Scientist: The site on this bacterial Sel1 repeat family protein mixes acidic, basic and hydrophobic side chains across helices and loops. An antibody Fv has to cover it without leaving stripped charges unpaired.

The target is: MSDHNEALKSALELERSGDWDAAHKIVQGIESPESYGIHAYLHRKEGDEANAQYWYRRAGNAMPTCSLETEWSELRARLASES

The starting binder, numbered sequentially along each chain, is: VH: QVQLVQSGAEVKKPGASVKVSCKASGYTIDDYNLSWVRQAPGQGLEWMGVILSDILTRYAQKLQGRVTMTTDTSTSTAYMELRSLRSDDTAVYYCARVYNGLMGVWGQGTTVTVSS VL: DIQMTQSPSSLSASVGDRVTITCRASEDINGGLSWYQQKPGKAPKLLIYAADNLETGVPSRFSGSGSGTDFTLTISSLQPEDFATYYCQQDYRGYTFGQGTKLEIK

Predicted starting complex, target first:
């Protein structure tokens, strides 16, 4: 769980800097609910709601109603508490 | 057609190293994660690690420090090197392409025998 | 780490039988369960993913079910080519394989 946190932090930072593809590739290789939550966020940001819903379910989460910016911050904060 | 073809069987002595290759065809090797899984004789499957190009490399904790996974995009080939071999490293070593967390395409396996 | 326990360890059945293999996770894996078939000398073959989704090209006699911690692989009418060892695998946190179930055809 925590041994993936640095890679997942990198995925979130890559996405924020505009490299969605690199972020997506990272989360495809990490099997955890935290990774699935980021994966879901990536698809929500690109507007692919069907894919996003699949990954929210795999993460054990409902699709959020908050802004994408708020979701990003919550995902990032969750990784800090699990380090 | 997506395919993974591995290098041939190896016989090694304890303390040596082995490097197994996995050649991918039918897809771009850098676009998908590649996992390595081994199976000791009569035993179940054991995950060893995963590599995505130069972006992500993660190893099973028990193998940390002894294993190195790399890719060579120009030859579409992944490599797994296991160092300081012990007799309990005797196994069939598989590469498998990871797609959405699933290992749907596997190499044929490489038997590595470690004996004195 | 999530432990995966399969039951039974081995079984024998006749062609045409309905066969059930179970897999129990040590904690809720949120549906992140796959089933693999492995024949002697061959790589594992993915049969079912996300508990109940049939992989392309897998015969419809194979099905998966379950949620939470308890999962089942069912073969509705056993065929001679189904002789193999079957593994469950969770992908909710890392990868953990069950110990395998060896299916022998009478």

Colleague: The structures and outcomes here are all computed predictions, with no binding measurements behind them.

Scientist: What does the replacement heavy L56K do to affinity?

Colleague: Predicted affinity falls sharply. Leu56, in CDR-H2, rests on target Gly29 and Ile30, whereas the lysine variant finds no reliable binding position. A charge probably suits that nonpolar patch poorly.

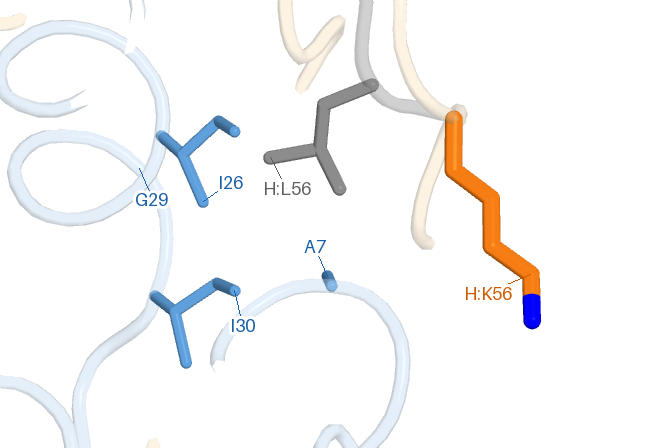
Heavy L56K near target Gly29 and Ile30, with the old side chain gray, the new one orange and target residues blue. Throughout, dashed lines are the polar contacts of just the one model drawn; the text follows the consensus of the predictions, so the two can differ.

Scientist: Do heavy D31G and light Y95F together compromise recognition?

Colleague: Yes, predicted recognition suffers. Heavy position 31 loses its salt bridge to target Lys25. Light Phe95 still lies against target Glu31 but lacks tyrosine's hydrogen-bonding hydroxyl. Either loss could be responsible.

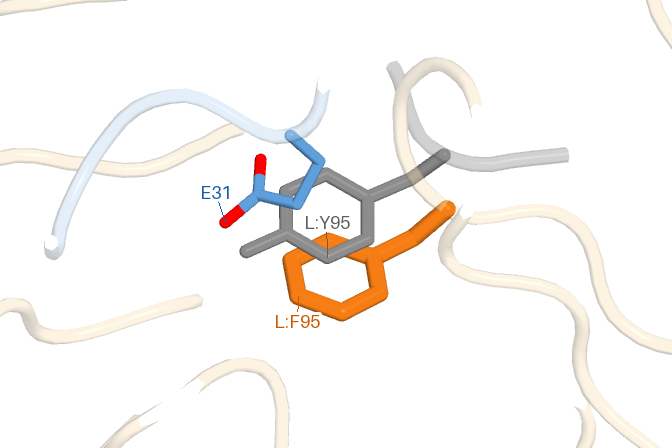
Light Y95F beside target Glu31.

Scientist: Does light D91S do anything to binding?

Colleague: Yes, it weakens predicted binding. Asp91, in CDR-L3, forms a salt bridge with target Arg58, which serine replaces with hydrogen bonding. That charge pair seems worth having, even with the target's negative Glu31 nearby.

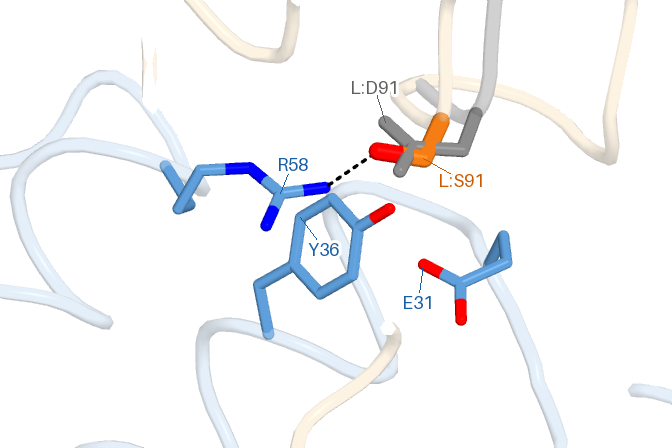
Light D91S with target Glu31, Tyr36 and Arg58.

Scientist: Would I regret ordering light R93Y?

Colleague: Probably, as predicted binding gets worse. Arg93 lies against target Pro33 and pairs with Glu34. Tyrosine touches target Met1 and Ser32, which apparently doesn't make up for the salt bridge.

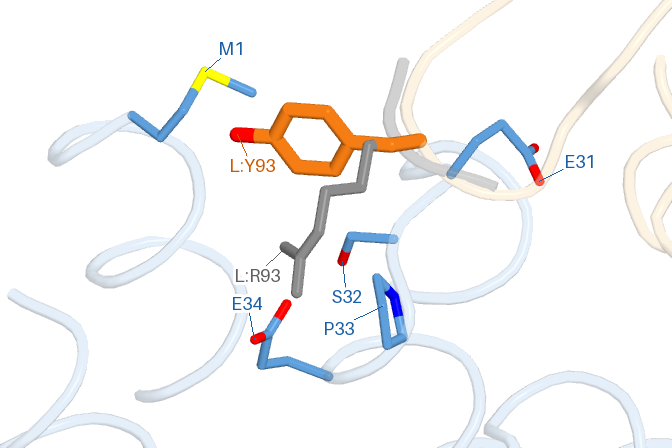
Light R93Y near target Met1, Ser32, Pro33 and Glu34.

Scientist: How do light N30G and G32R affect affinity?

Colleague: Predicted affinity drops steeply. In CDR-L1, Asn30 hydrogen-bonds to the backbone of target Arg57 and Arg58, while Gly32 grazes Arg58. The variant has no dependable placement. Lost hydrogen bonds, crowding or repulsion between arginines could each contribute.

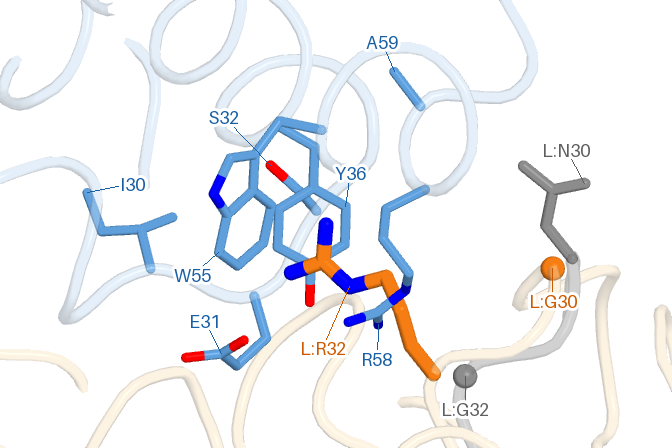
Light N30G and G32R laid onto the earlier design's pose, near target Trp55 and Arg58.

Scientist: Does heavy G101L harm recognition?

Colleague: No, predicted recognition improves. Gly101, in CDR-H3, only skims target Gln28 and Glu31. Leucine nestles against the target from Gln28 to Glu31 and against Tyr36 and Trp55, and its backbone hydrogen-bonds with Gln28's. It probably fills a partly aromatic hollow that glycine leaves empty. This becomes the best design so far, and the next step builds on it.

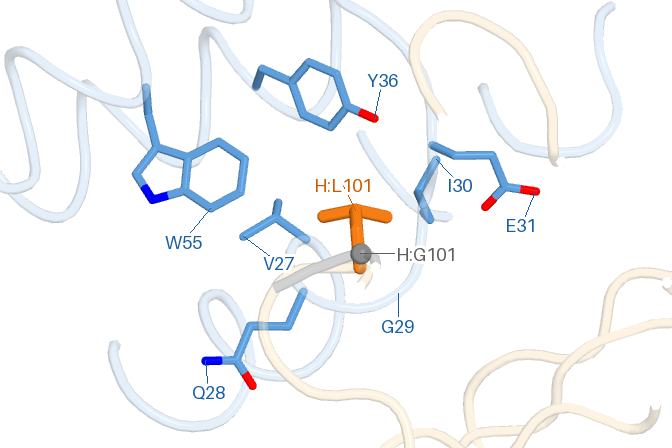
Heavy G101L among target Gln28, Glu31, Tyr36 and Trp55.

Scientist: Do heavy L56I and Y99T change binding?

Colleague: Yes, they weaken it in the prediction. Ile56 keeps target Ile30 and adds Ala7 and Ile26. However, Thr99 scarcely reaches target Gln28, where the tyrosine rests, and heavy Leu101 stops packing there too. Thinner coverage of Gln28 may be the cost, though neither replacement is isolated.

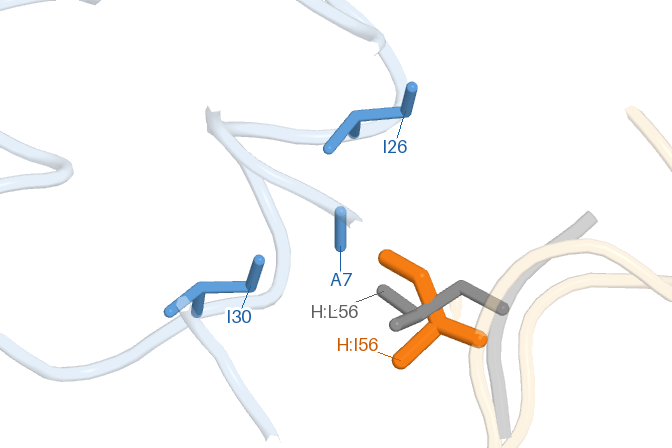
Heavy L56I with target Ala7, Ile26 and Ile30.

Scientist: Would ordering light N30Y with R93Y be a mistake?

Colleague: Probably, since modelled binding declines. Tyr30 lies against target Arg58 and Gly60 but loses asparagine's bond to the Arg57 backbone. Tyr93 again gives up the salt bridge to target Glu34. R93Y is unfavorable alone, so this step says little about Tyr30.

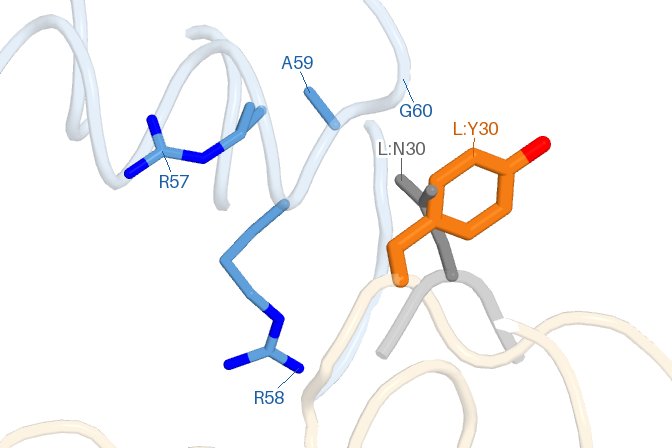
Light N30Y near target Arg57, Arg58 and Gly60.

Scientist: What is the effect of light N30Q and D91M on affinity?

Colleague: Predicted affinity decreases. The longer Gln30 touches target Gly60 and loses the hydrogen bonds to the Arg57 and Arg58 backbone. Met91 makes backbone hydrogen bonds but cannot form a salt bridge with target Arg58. That echoes the serine result, although either replacement could contribute.

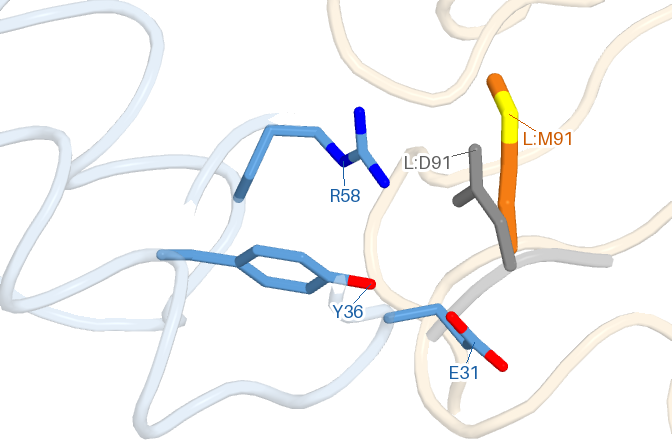
Light D91M with target Glu31, Tyr36 and Arg58.

Scientist: Is recognition compromised by heavy V98S and L101R?

Colleague: Yes, severely in the prediction, with no convincing complex. Val98 makes only glancing contact with target Gln28, while Leu101 is closely surrounded by the target. I suspect arginine's length and charge fit badly there, but Ser98 might also disturb the loop.

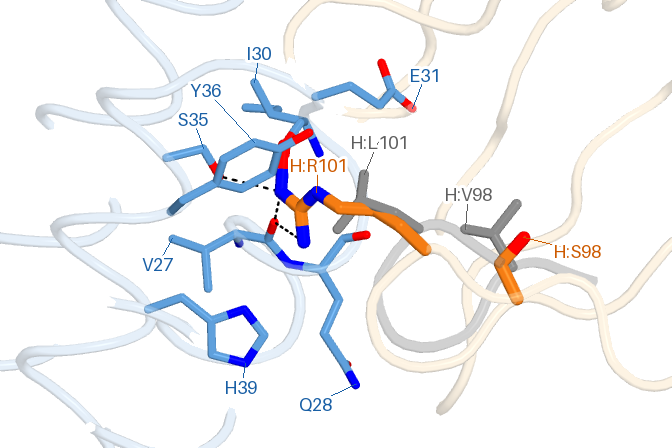
Heavy V98S and L101R near target Gln28, Glu31 and Tyr36.

Scientist: Do heavy L56Y and light Y95R do anything to binding?

Colleague: Yes, they strengthen predicted binding. Heavy Tyr56 keeps target Ile30 and extends to His4 and Ala7. Light Arg95 retains contact with target Glu31 and adds a salt bridge. Broader packing and charge pairing could both help. Both replacements are carried forward with heavy Leu101 as the best design so far.

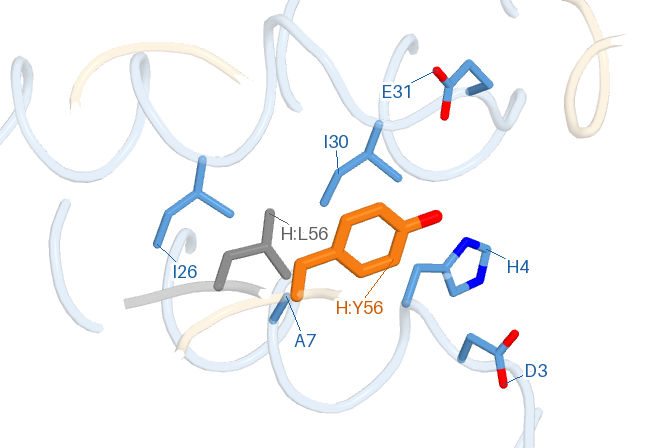
Heavy L56Y with target His4, Ala7 and Ile30.

Scientist: Is light R95A an order I'd regret?

Colleague: Very likely, because predicted binding is far worse. Arginine lies along target Glu31 and balances its charge, while alanine keeps no lasting contact. Position 95 evidently matters, though removing the side chain doesn't tell us how much arginine gains over tyrosine.

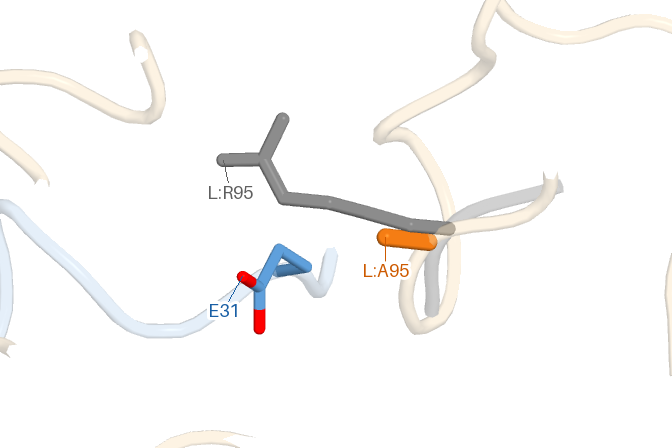
Light R95A beside target Glu31.

Scientist: How does heavy N33A affect affinity?

Colleague: There is no discernible effect on predicted affinity. Asn33, in CDR-H1, hydrogen-bonds to the backbone of target Gly29. Alanine loses that bond but stays in contact, so the bond appears dispensable. The best design so far keeps asparagine.

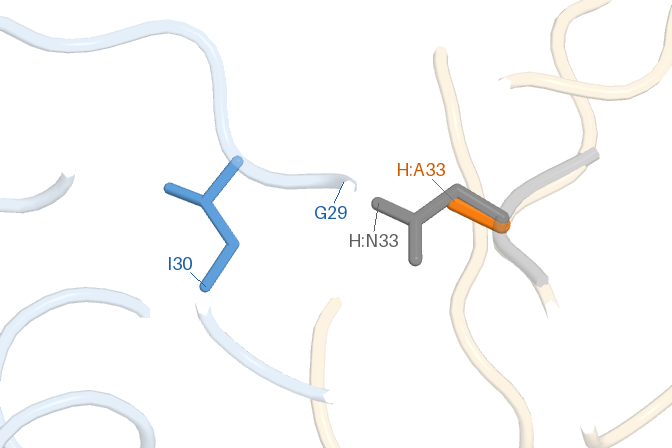
Heavy N33A near target Gly29 and Ile30.

Scientist: Does heavy N33A combined with light G31D compromise recognition?

Colleague: No, predicted recognition is essentially unaffected. Heavy Ala33 still touches target Gly29. Light Gly31 just brushes target Arg58, whereas aspartate forms a salt bridge with Arg57. Meanwhile light Asn30 loses its hold on target Arg58, which may offset the gain. Neither replacement is kept.

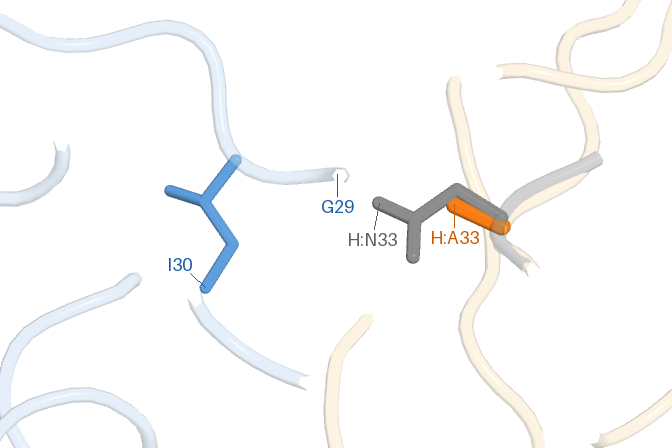
Heavy N33A, from the paired variant, near target Gly29 and Ile30.

Scientist: Do heavy N100L and light I29Y make any difference to binding?

Colleague: Yes, they greatly weaken predicted binding. Heavy position 100 trades packing on target Trp55 for a backbone hydrogen bond with Gln28. Light position 29 loses its faint contact with target Arg58. These modest changes don't readily explain so large a drop.

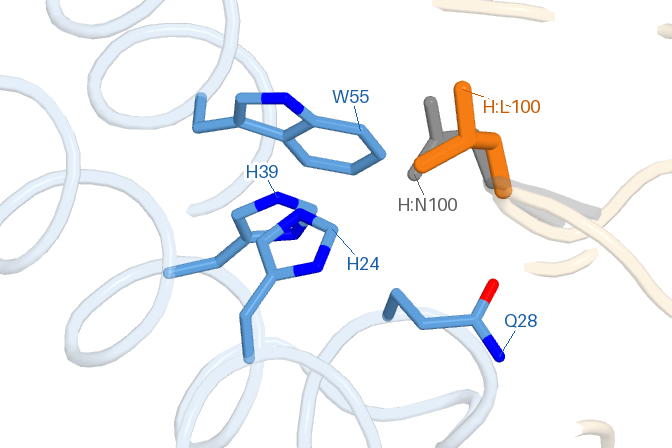
Heavy N100L near target Gln28 and Trp55.

Scientist: Would I be sorry to order light Y92V?

Colleague: Probably, as binding is expected to worsen. Tyr92 rests on target Pro33, a pairing that suits aromatic rings. Valine makes a backbone hydrogen bond with target Ser32 but loses that packing, and light Arg93 loses its salt bridge to target Glu34. The ring may help position its neighbor.

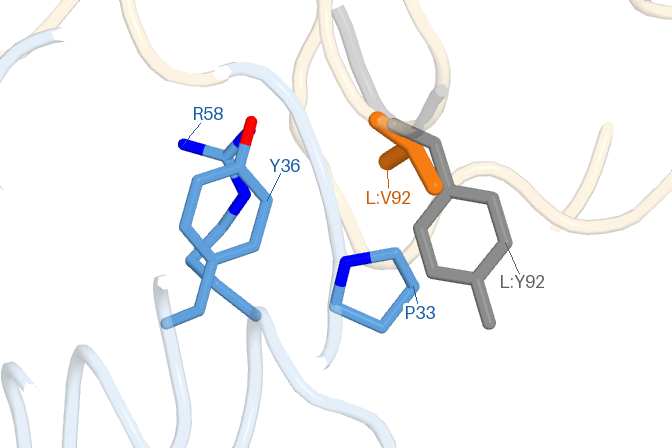
Light Y92V near target Pro33 and Tyr36.

Scientist: Which design comes out best overall?

Colleague: The one carrying heavy G101L, heavy L56Y and light Y95R. Its predicted binding is far better than the starting design's, and its modelled interface is confident.

Its sequence is: VH: QVQLVQSGAEVKKPGASVKVSCKASGYTIDDYNLSWVRQAPGQGLEWMGVILSDIYTRYAQKLQGRVTMTTDTSTSTAYMELRSLRSDDTAVYYCARVYNLLMGVWGQGTTVTVSS VL: DIQMTQSPSSLSASVGDRVTITCRASEDINGGLSWYQQKPGKAPKLLIYAADNLETGVPSRFSGSGSGTDFTLTISSLQPEDFATYYCQQDYRGRTFGQGTKLEIK

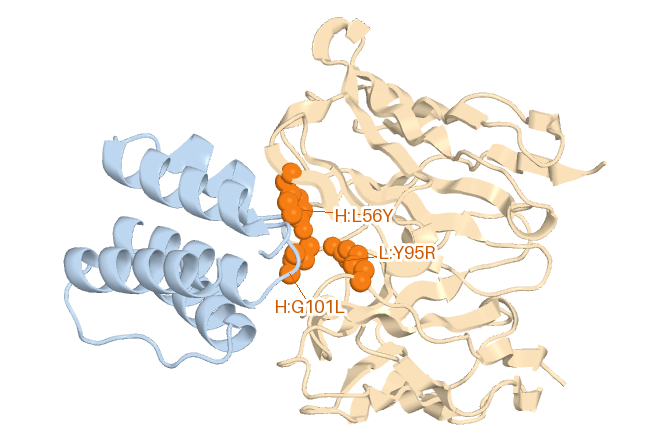
The whole final complex, with the target pale blue, the binder pale orange and side chains that differ from the start as orange spheres.

Scientist: So what does this target want from a binder?

Colleague: The predictions favor hydrophobic packing from the heavy chain and matched charges from the light chain. Heavy Leu101 fits against target Tyr36 and Trp55, and heavy position 56 suits an uncharged side chain over target Ile30, with tyrosine in the best design. Light Asp91, Arg93 and Arg95 pair with target Arg58, Glu34 and Glu31 respectively, while light Tyr92 covers Pro33.

They disfavor lysine at heavy 56, removing those light-chain charges and shrinking light Tyr92. Arginine at heavy 101 or light 32 looks risky, as does replacing heavy Asp31, Tyr99, Asn100 or light Asn30, though that evidence comes only from paired replacements. Heavy 33 tolerates alanine, and an extra salt bridge to target Arg57 brings no predicted gain in the one combination tried.